Q: The target is Mediator of RNA polymerase II transcription subunit 18, from land plants.

Target sequence: MECIVQGILETQYVDALEVLLQGLCGGLRETLKVHEFYLKSGNNMGSVSSELNLCCSLSGPQPVWTVRHVGGPMRGAASDQLSALVRSIFEADISNNGLRFLYALGYKLDYEILRTGFSFCFQRVVPITVKVSCICRLPKLHAIDEAVPVTPTLYLVEVFAPASADNYAEVVAAISSFAEFLAPLLHLSKPGVFTGVVPTAATAAASLISRAALK

Starting binder sequence: KEMVIRELAELSKNIPDAEIRALARPGMRRAVREKYGEGDEALMRLFDRIMDEAEREAEERERRAQ

This is the structural model for those sequences.
């Protein structure tokens, strides 16, 4: 499981946030450059449980491919009181033939993005990851060199940590405490969730950025 | 460059725990120096001045909240 909050930051504040995170972390900034593919089952177009994400990290010397499944949010009255979203996550490494393999299984490309930015990991009560990224659309299929920011004036900030059924409340509290360090310049809150639909991190991010930037 | 330092000071003032502010400051100073202030000691003096003022404001606010 994973606990997550997210927010939007104007591009002019990104450098200050990066410096603050370097100070808080004492450490290691990681570059993000990830080509993300959002796939859905061709055999059942109405099934949200049939959605998969394929990620190709381009920040290192060799591309690294992973497959992700983002499950439904934890439901119930106790979950509704939480200040962060709690959801199931499955991730696994896959070969560079992953996209071709998933197409052969009957998946279809729904959309693709390029995510660029940086991340930090902090050891507080639990290991907390902060990702600061610009979400880019691809006007030309698979052409990451022609990627265009969806909202050139905004960055997405995601703060998340791993959790279990036994400790998720403590993880949410740790995330919320950490998120308060970043107020008021950055408001971090629970991602929006529609009943019966589980947004992926990238889908939620694109929707949030699009809503904030519609003008 | 100066705007980033002022924005950083505003973020730092919002951290409620003075020990955390003190722990984070050396790393922030190094990051500013590496990114903007290599060979610019006037900028680093400006950083120190702005951050000292921000810390005084944060400490005063904490005393009032008691």

A: All the structures and outcomes here are computed predictions, with no experimental check behind them.

Q: The first step is K35R, in the binder's second helix. What does it do?

A: The starting binder cannot be placed reliably on the target, so its Lys35 has no assignable partners. The modelled interface stays about the same. Arginine keeps the positive charge and the placement remains uncertain, so the start remains the working design.

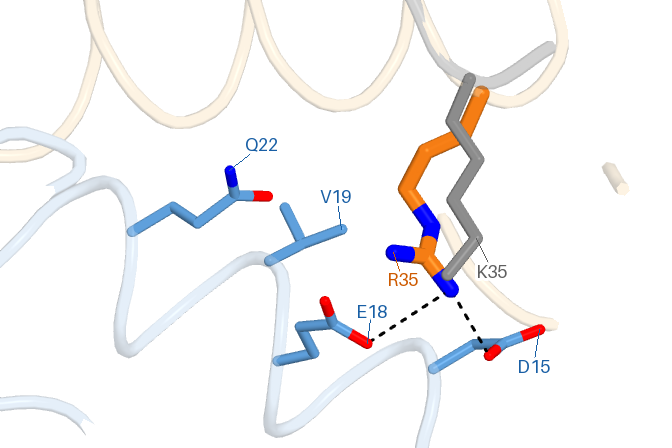
K35R is shown with the old side chain in gray, the new one in orange, and target Asp15, Glu18, Val19 and Gln22 in blue. In every panel, a dashed line is a polar contact in that particular model; a bond that most other predictions lack is treated as absent in the text.

Q: What about Y36N, next door?

A: The contacts of binder Tyr36 are likewise unknown. This substitution is predicted to destabilize the complex and is dropped. A small amide replaces a large ring, but without a dependable pose, no contact explains the loss.

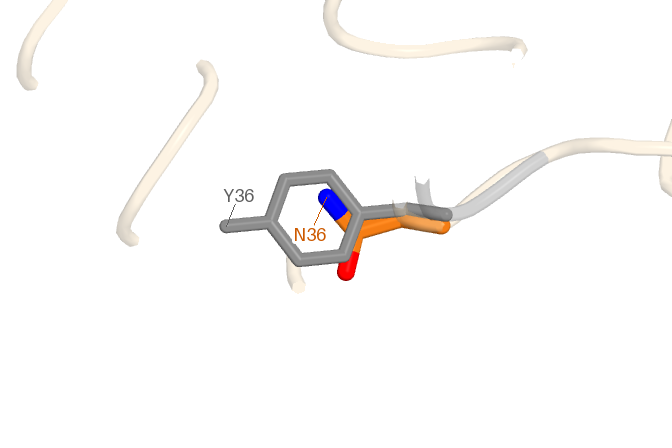
Y36N is shown with the old binder laid onto the new pose and no target residue near enough to draw.

Q: And I20F with L23R, in the same helix?

A: Binder Ile20 and Leu23 have no established partners. The prediction is essentially unchanged. Adding a ring and a charge leaves the binder's position unsettled, and neither is kept.

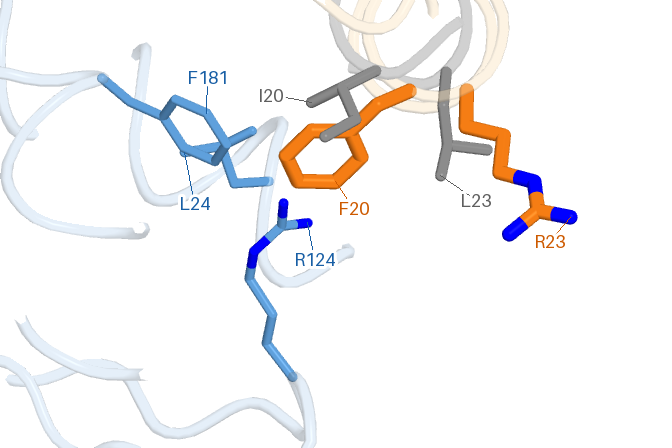
I20F and L23R are shown with target Leu24, Arg124 and Phe181.

Q: How does A24H with Y36A fare?

A: Binder Ala24 and Tyr36, both in the second helix, have no trustworthy contacts. The modelled interface deteriorates, with the pose still unresolved, and the pair is discarded. Both variants lacking Tyr36 do worse, hinting that its ring is useful, though His24 could be responsible here.

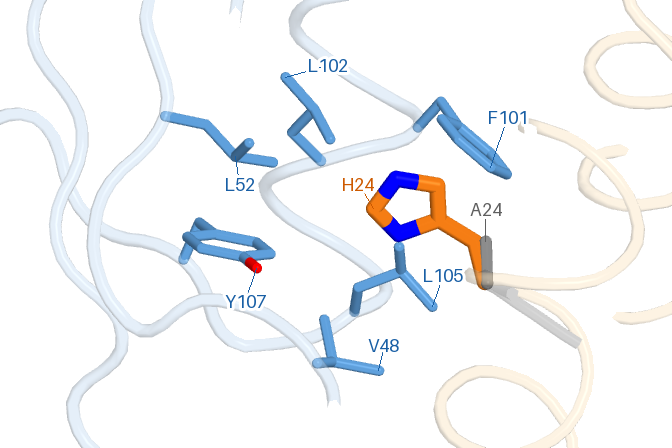
A24H is shown with target Val48, Leu52, Phe101, Leu102, Leu105 and Tyr107, with the old binder laid onto the new pose.

Q: What if two leucines become lysines, L11K and L23K?

A: Binder Leu11 lies in the first helix and Leu23 in the second, neither with known partners. The pair is predicted to destabilize the complex and is set aside. Charged side chains may spoil nonpolar packing, but there is no reliable pose to show where.

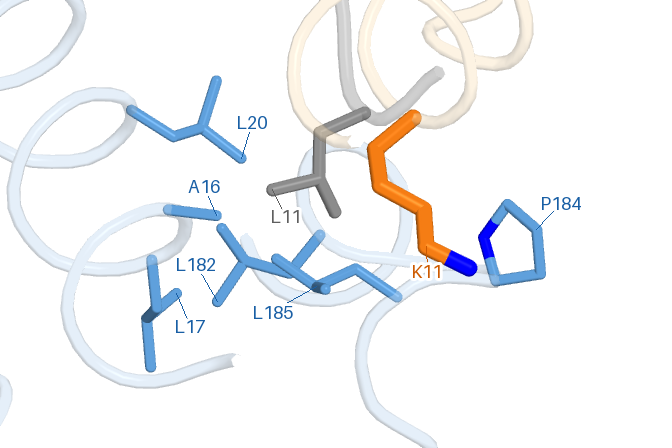
L11K is shown with target Ala16, Leu17, Leu20, Leu182, Pro184 and Leu185.

Q: And L11R together with K35N?

A: Binder Leu11 and Lys35 again have no defined contacts. The modelled interface deteriorates, so the start stays in place. The pose is still uncertain. Both variants with a positive charge at position 11 lose ground, although each carries another substitution that could be the cause.

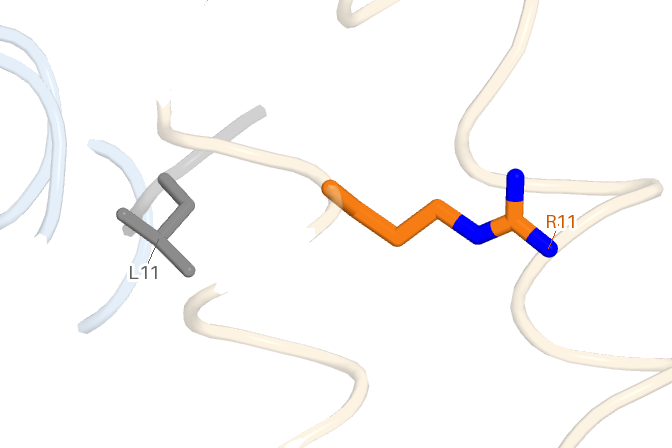
L11R is shown with the old binder overlaid on the new pose and no target residue within drawing range.

Q: What happens with V4F and L11A, both in the first helix?

A: What binder Val4 and Leu11 touch is undetermined. The predicted outcome is about level with the working design, and neither substitution is retained. Enlarging one nonpolar side chain while shrinking another still gives no settled placement.

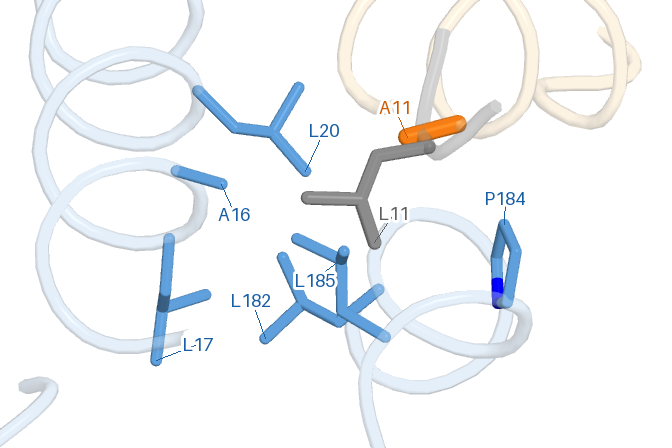
L11A is shown with target Ala16, Leu17, Leu20, Leu182, Pro184 and Leu185.

Q: What about I20Q with M28Y?

A: Binder Ile20 and Met28 sit in the second helix, with no assignable partners. The combination is predicted to destabilize the complex and is rejected. The binder remains unplaced, so contacts cannot say whether the polar glutamine or the bulky tyrosine is to blame.

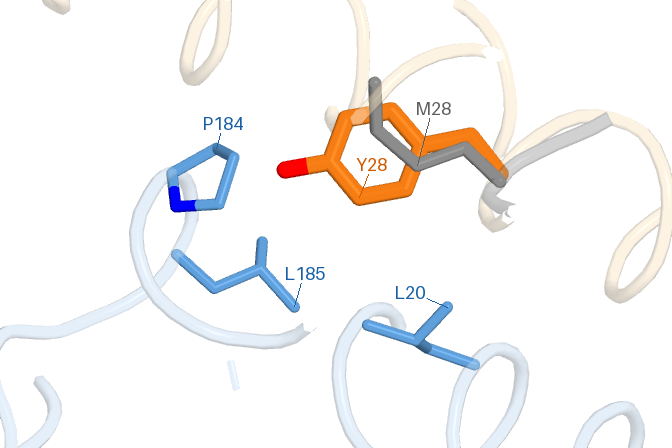
M28Y is shown with target Leu20, Pro184 and Leu185, with the old binder laid onto the new pose.

Q: What does E7V do?

A: Binder Glu7, in the first helix, has no defined contacts either. The modelled interface improves, and this becomes the working design. The binder now takes a credible pose, with Val7 against target Tyr13, Ala16 and Leu185. That patch is largely nonpolar, so it probably accepts valine more readily than a carboxylate, which is costly to pull out of water.

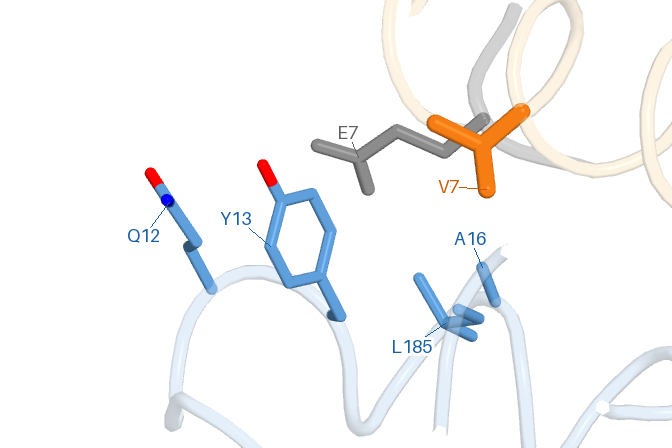
E7V is shown with target Gln12, Tyr13, Ala16 and Leu185.

Q: From there, what about V7I with L11V?

A: Binder Val7 touches target Tyr13, Ala16 and Leu185, while binder Leu11 meets target Leu20 and Leu185. The pair is predicted to stabilize the complex, and both are carried forward. Ile7 rests on target Tyr13 and Ala16, and Val11 on target Leu20, Pro184 and Leu185, while binder Leu8 loses target Ala16. Growing one side chain and trimming another a turn away may fit the helix better to the surface, but their effects cannot be separated.

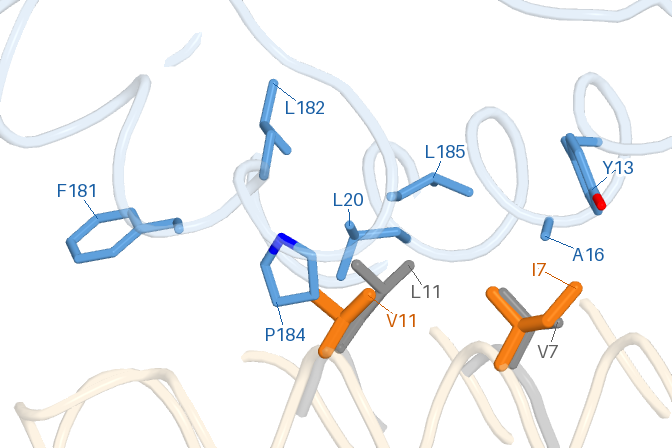
V7I and L11V are shown with target Tyr13, Ala16, Leu20, Phe181, Leu182, Pro184 and Leu185.

Q: How does K1A with M28Y turn out?

A: Binder Lys1, at the start of the chain, has no lasting contact, and binder Met28 lies against target Val19 and Leu20. The modelled interface improves, and both substitutions join the working design. Tyr28 keeps those partners and adds target Gly23, Ala1 stays free of the target, and binder Met3 gains target Tyr13. Glycine leaves room on a helix surface that a flat ring could cover. That makes tyrosine the plausible contributor, though it is not isolated here, and it is part of a losing pair with I20Q in the starting binder.

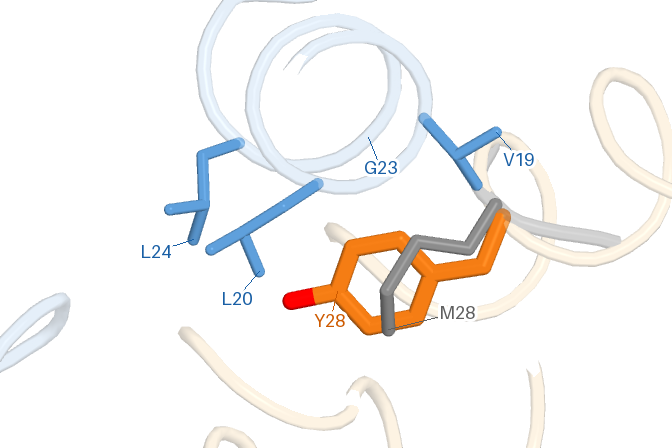
M28Y is shown with target Val19, Leu20, Gly23 and Leu24.

Q: What about I7V with A24N?

A: In the working design, binder Ile7 contacts target Tyr13, Ala16 and Leu185, and binder Ala24 nestles against target Gly23 and Leu24. The modelled interface deteriorates sharply, and the pair is dropped. The binder no longer has a dependable pose. Valine at position 7 supports one in an earlier design, so suspicion falls more on the asparagine.

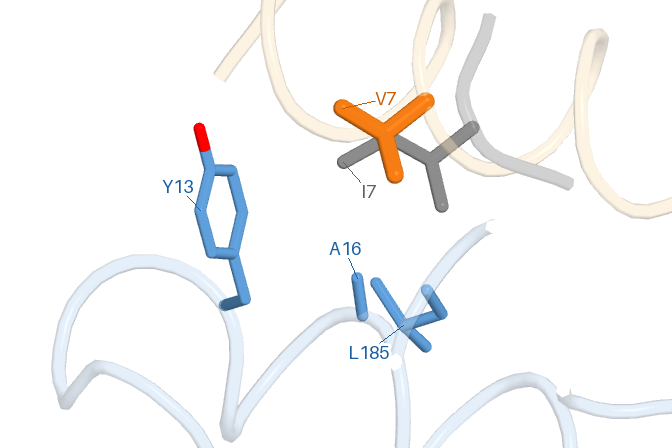
I7V is shown with target Tyr13, Ala16 and Leu185.

Q: And A24N alone?

A: Binder Ala24 again starts against target Gly23 and Leu24. The substitution is predicted to destabilize the complex greatly and is not kept. It is enough by itself to unsettle the pose. With its present neighbours, this site probably cannot accommodate a larger, polar side chain.

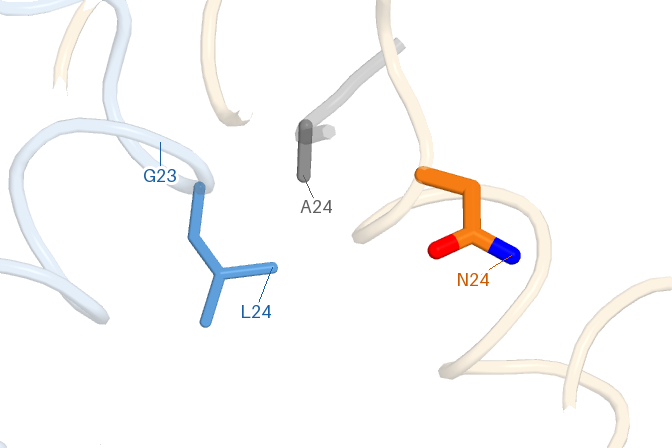
A24N is shown with target Gly23 and Leu24, with the variant laid onto the earlier design's pose.

Q: What do I15V and A31W do together?

A: Binder Ile15, in a loop, touches target Phe181, and binder Ala31, in the second helix, touches target Val19 and Gln22. The modelled interface deteriorates severely, so the working design stands. No reliable placement survives. Tryptophan may be too large where alanine approaches the target helix, though shortening Ile15 could also cost packing.

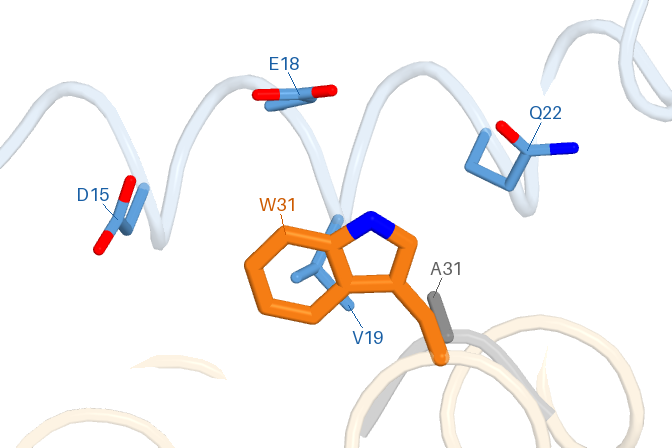
A31W is shown with target Asp15, Glu18, Val19 and Gln22.

Q: And V11L with Y28L?

A: Binder Val11 meets target Leu20 and Pro184, while binder Tyr28 covers target Val19, Leu20 and Gly23. The pair is predicted to destabilize the complex heavily and is discarded. The pose becomes uncertain again. Leu11 is compatible with a defined pose in an earlier design, so losing the ring may matter more, but neither substitution is tested alone.

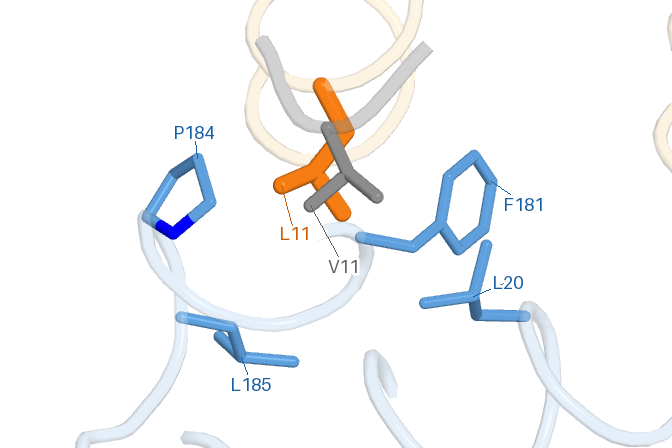
V11L is shown with target Leu20, Phe181, Pro184 and Leu185.

Q: What about L23S with A24N?

A: Binder Leu23 only grazes target Gly23, and binder Ala24 sits against target Gly23 and Leu24. The modelled interface improves, and both substitutions enter the working design. Ser23 makes no persistent contact, and Asn24 just brushes target Leu24 and Phe181. Binder Tyr28 trades target Val19 for target Leu24, binder Val4 picks up target Val19, and binder Asn14 loses a hydrogen bond to the backbone of target Glu180.

Since A24N alone is so damaging, L23S is what makes the difference in that setting. A smaller neighbour may let the helix settle differently and make room for asparagine, although the contacts do not clearly explain the net gain.

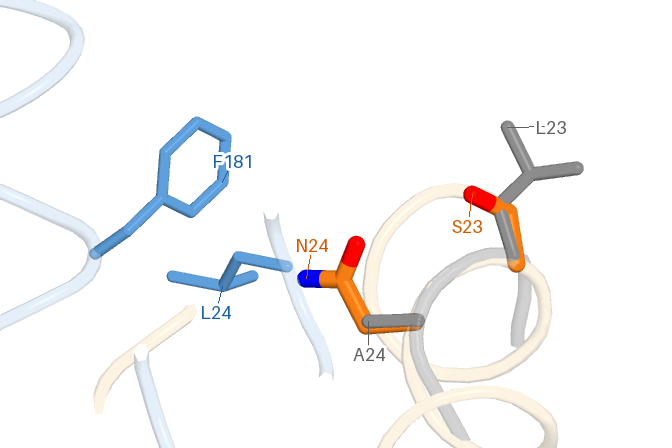
L23S and A24N are shown with target Leu24 and Phe181, with the old binder laid onto the new pose.

Q: Which design comes out best overall?

A: The one from that step, which differs from the start by K1A, E7I, L11V, L23S, A24N and M28Y. Its modelled interface is far better than that of the start and is predicted with confidence.

Its sequence is: AEMVIRILAEVSKNIPDAEIRASNRPGYRRAVREKYGEGDEALMRLFDRIMDEAEREAEERERRAQ

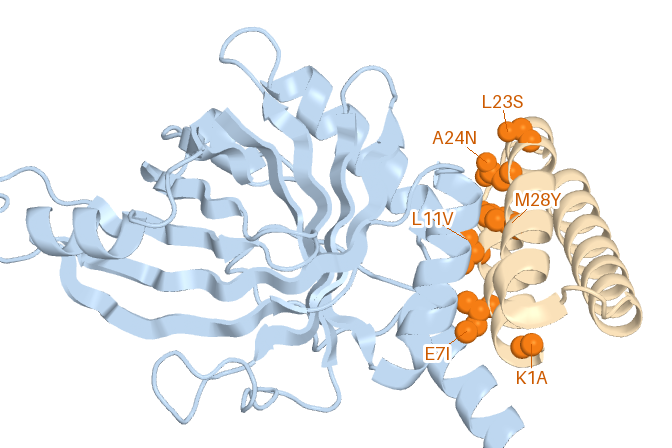
The whole final complex is shown with the target in pale blue, the binder in pale orange and the side chains that differ from the start as orange spheres.

Q: So what does this target want from a binder?

A: The predictions favor two helices covering a mostly nonpolar surface. On the first, binder Ile7 meets target Tyr13, Ala16 and Leu185, and a branched nonpolar side chain in place of glutamate here is the best supported preference. Binder Val4 covers target Ala16 and Val19, binder Leu8 and Val11 share target Leu20, and binder Asn14 lies against target Ala183 and Pro184. Beyond that helix, binder Ile15 and Ile20 offer nonpolar surface to target Phe181.

On the second helix, the predictions favor an aromatic residue at position 28, over target Leu20, Gly23 and Leu24, and a small one at 31, beside target Val19 and Gln22. Binder Lys35 lies along target Asp15 and Val19.

They argue against a positive charge at binder position 11, leucine at 28, tryptophan at 31 and removal of Tyr36, though all of that evidence comes from paired substitutions. Binder positions 23 and 24 are best chosen together, since Asn24 is favored beside serine and strongly disfavored beside leucine.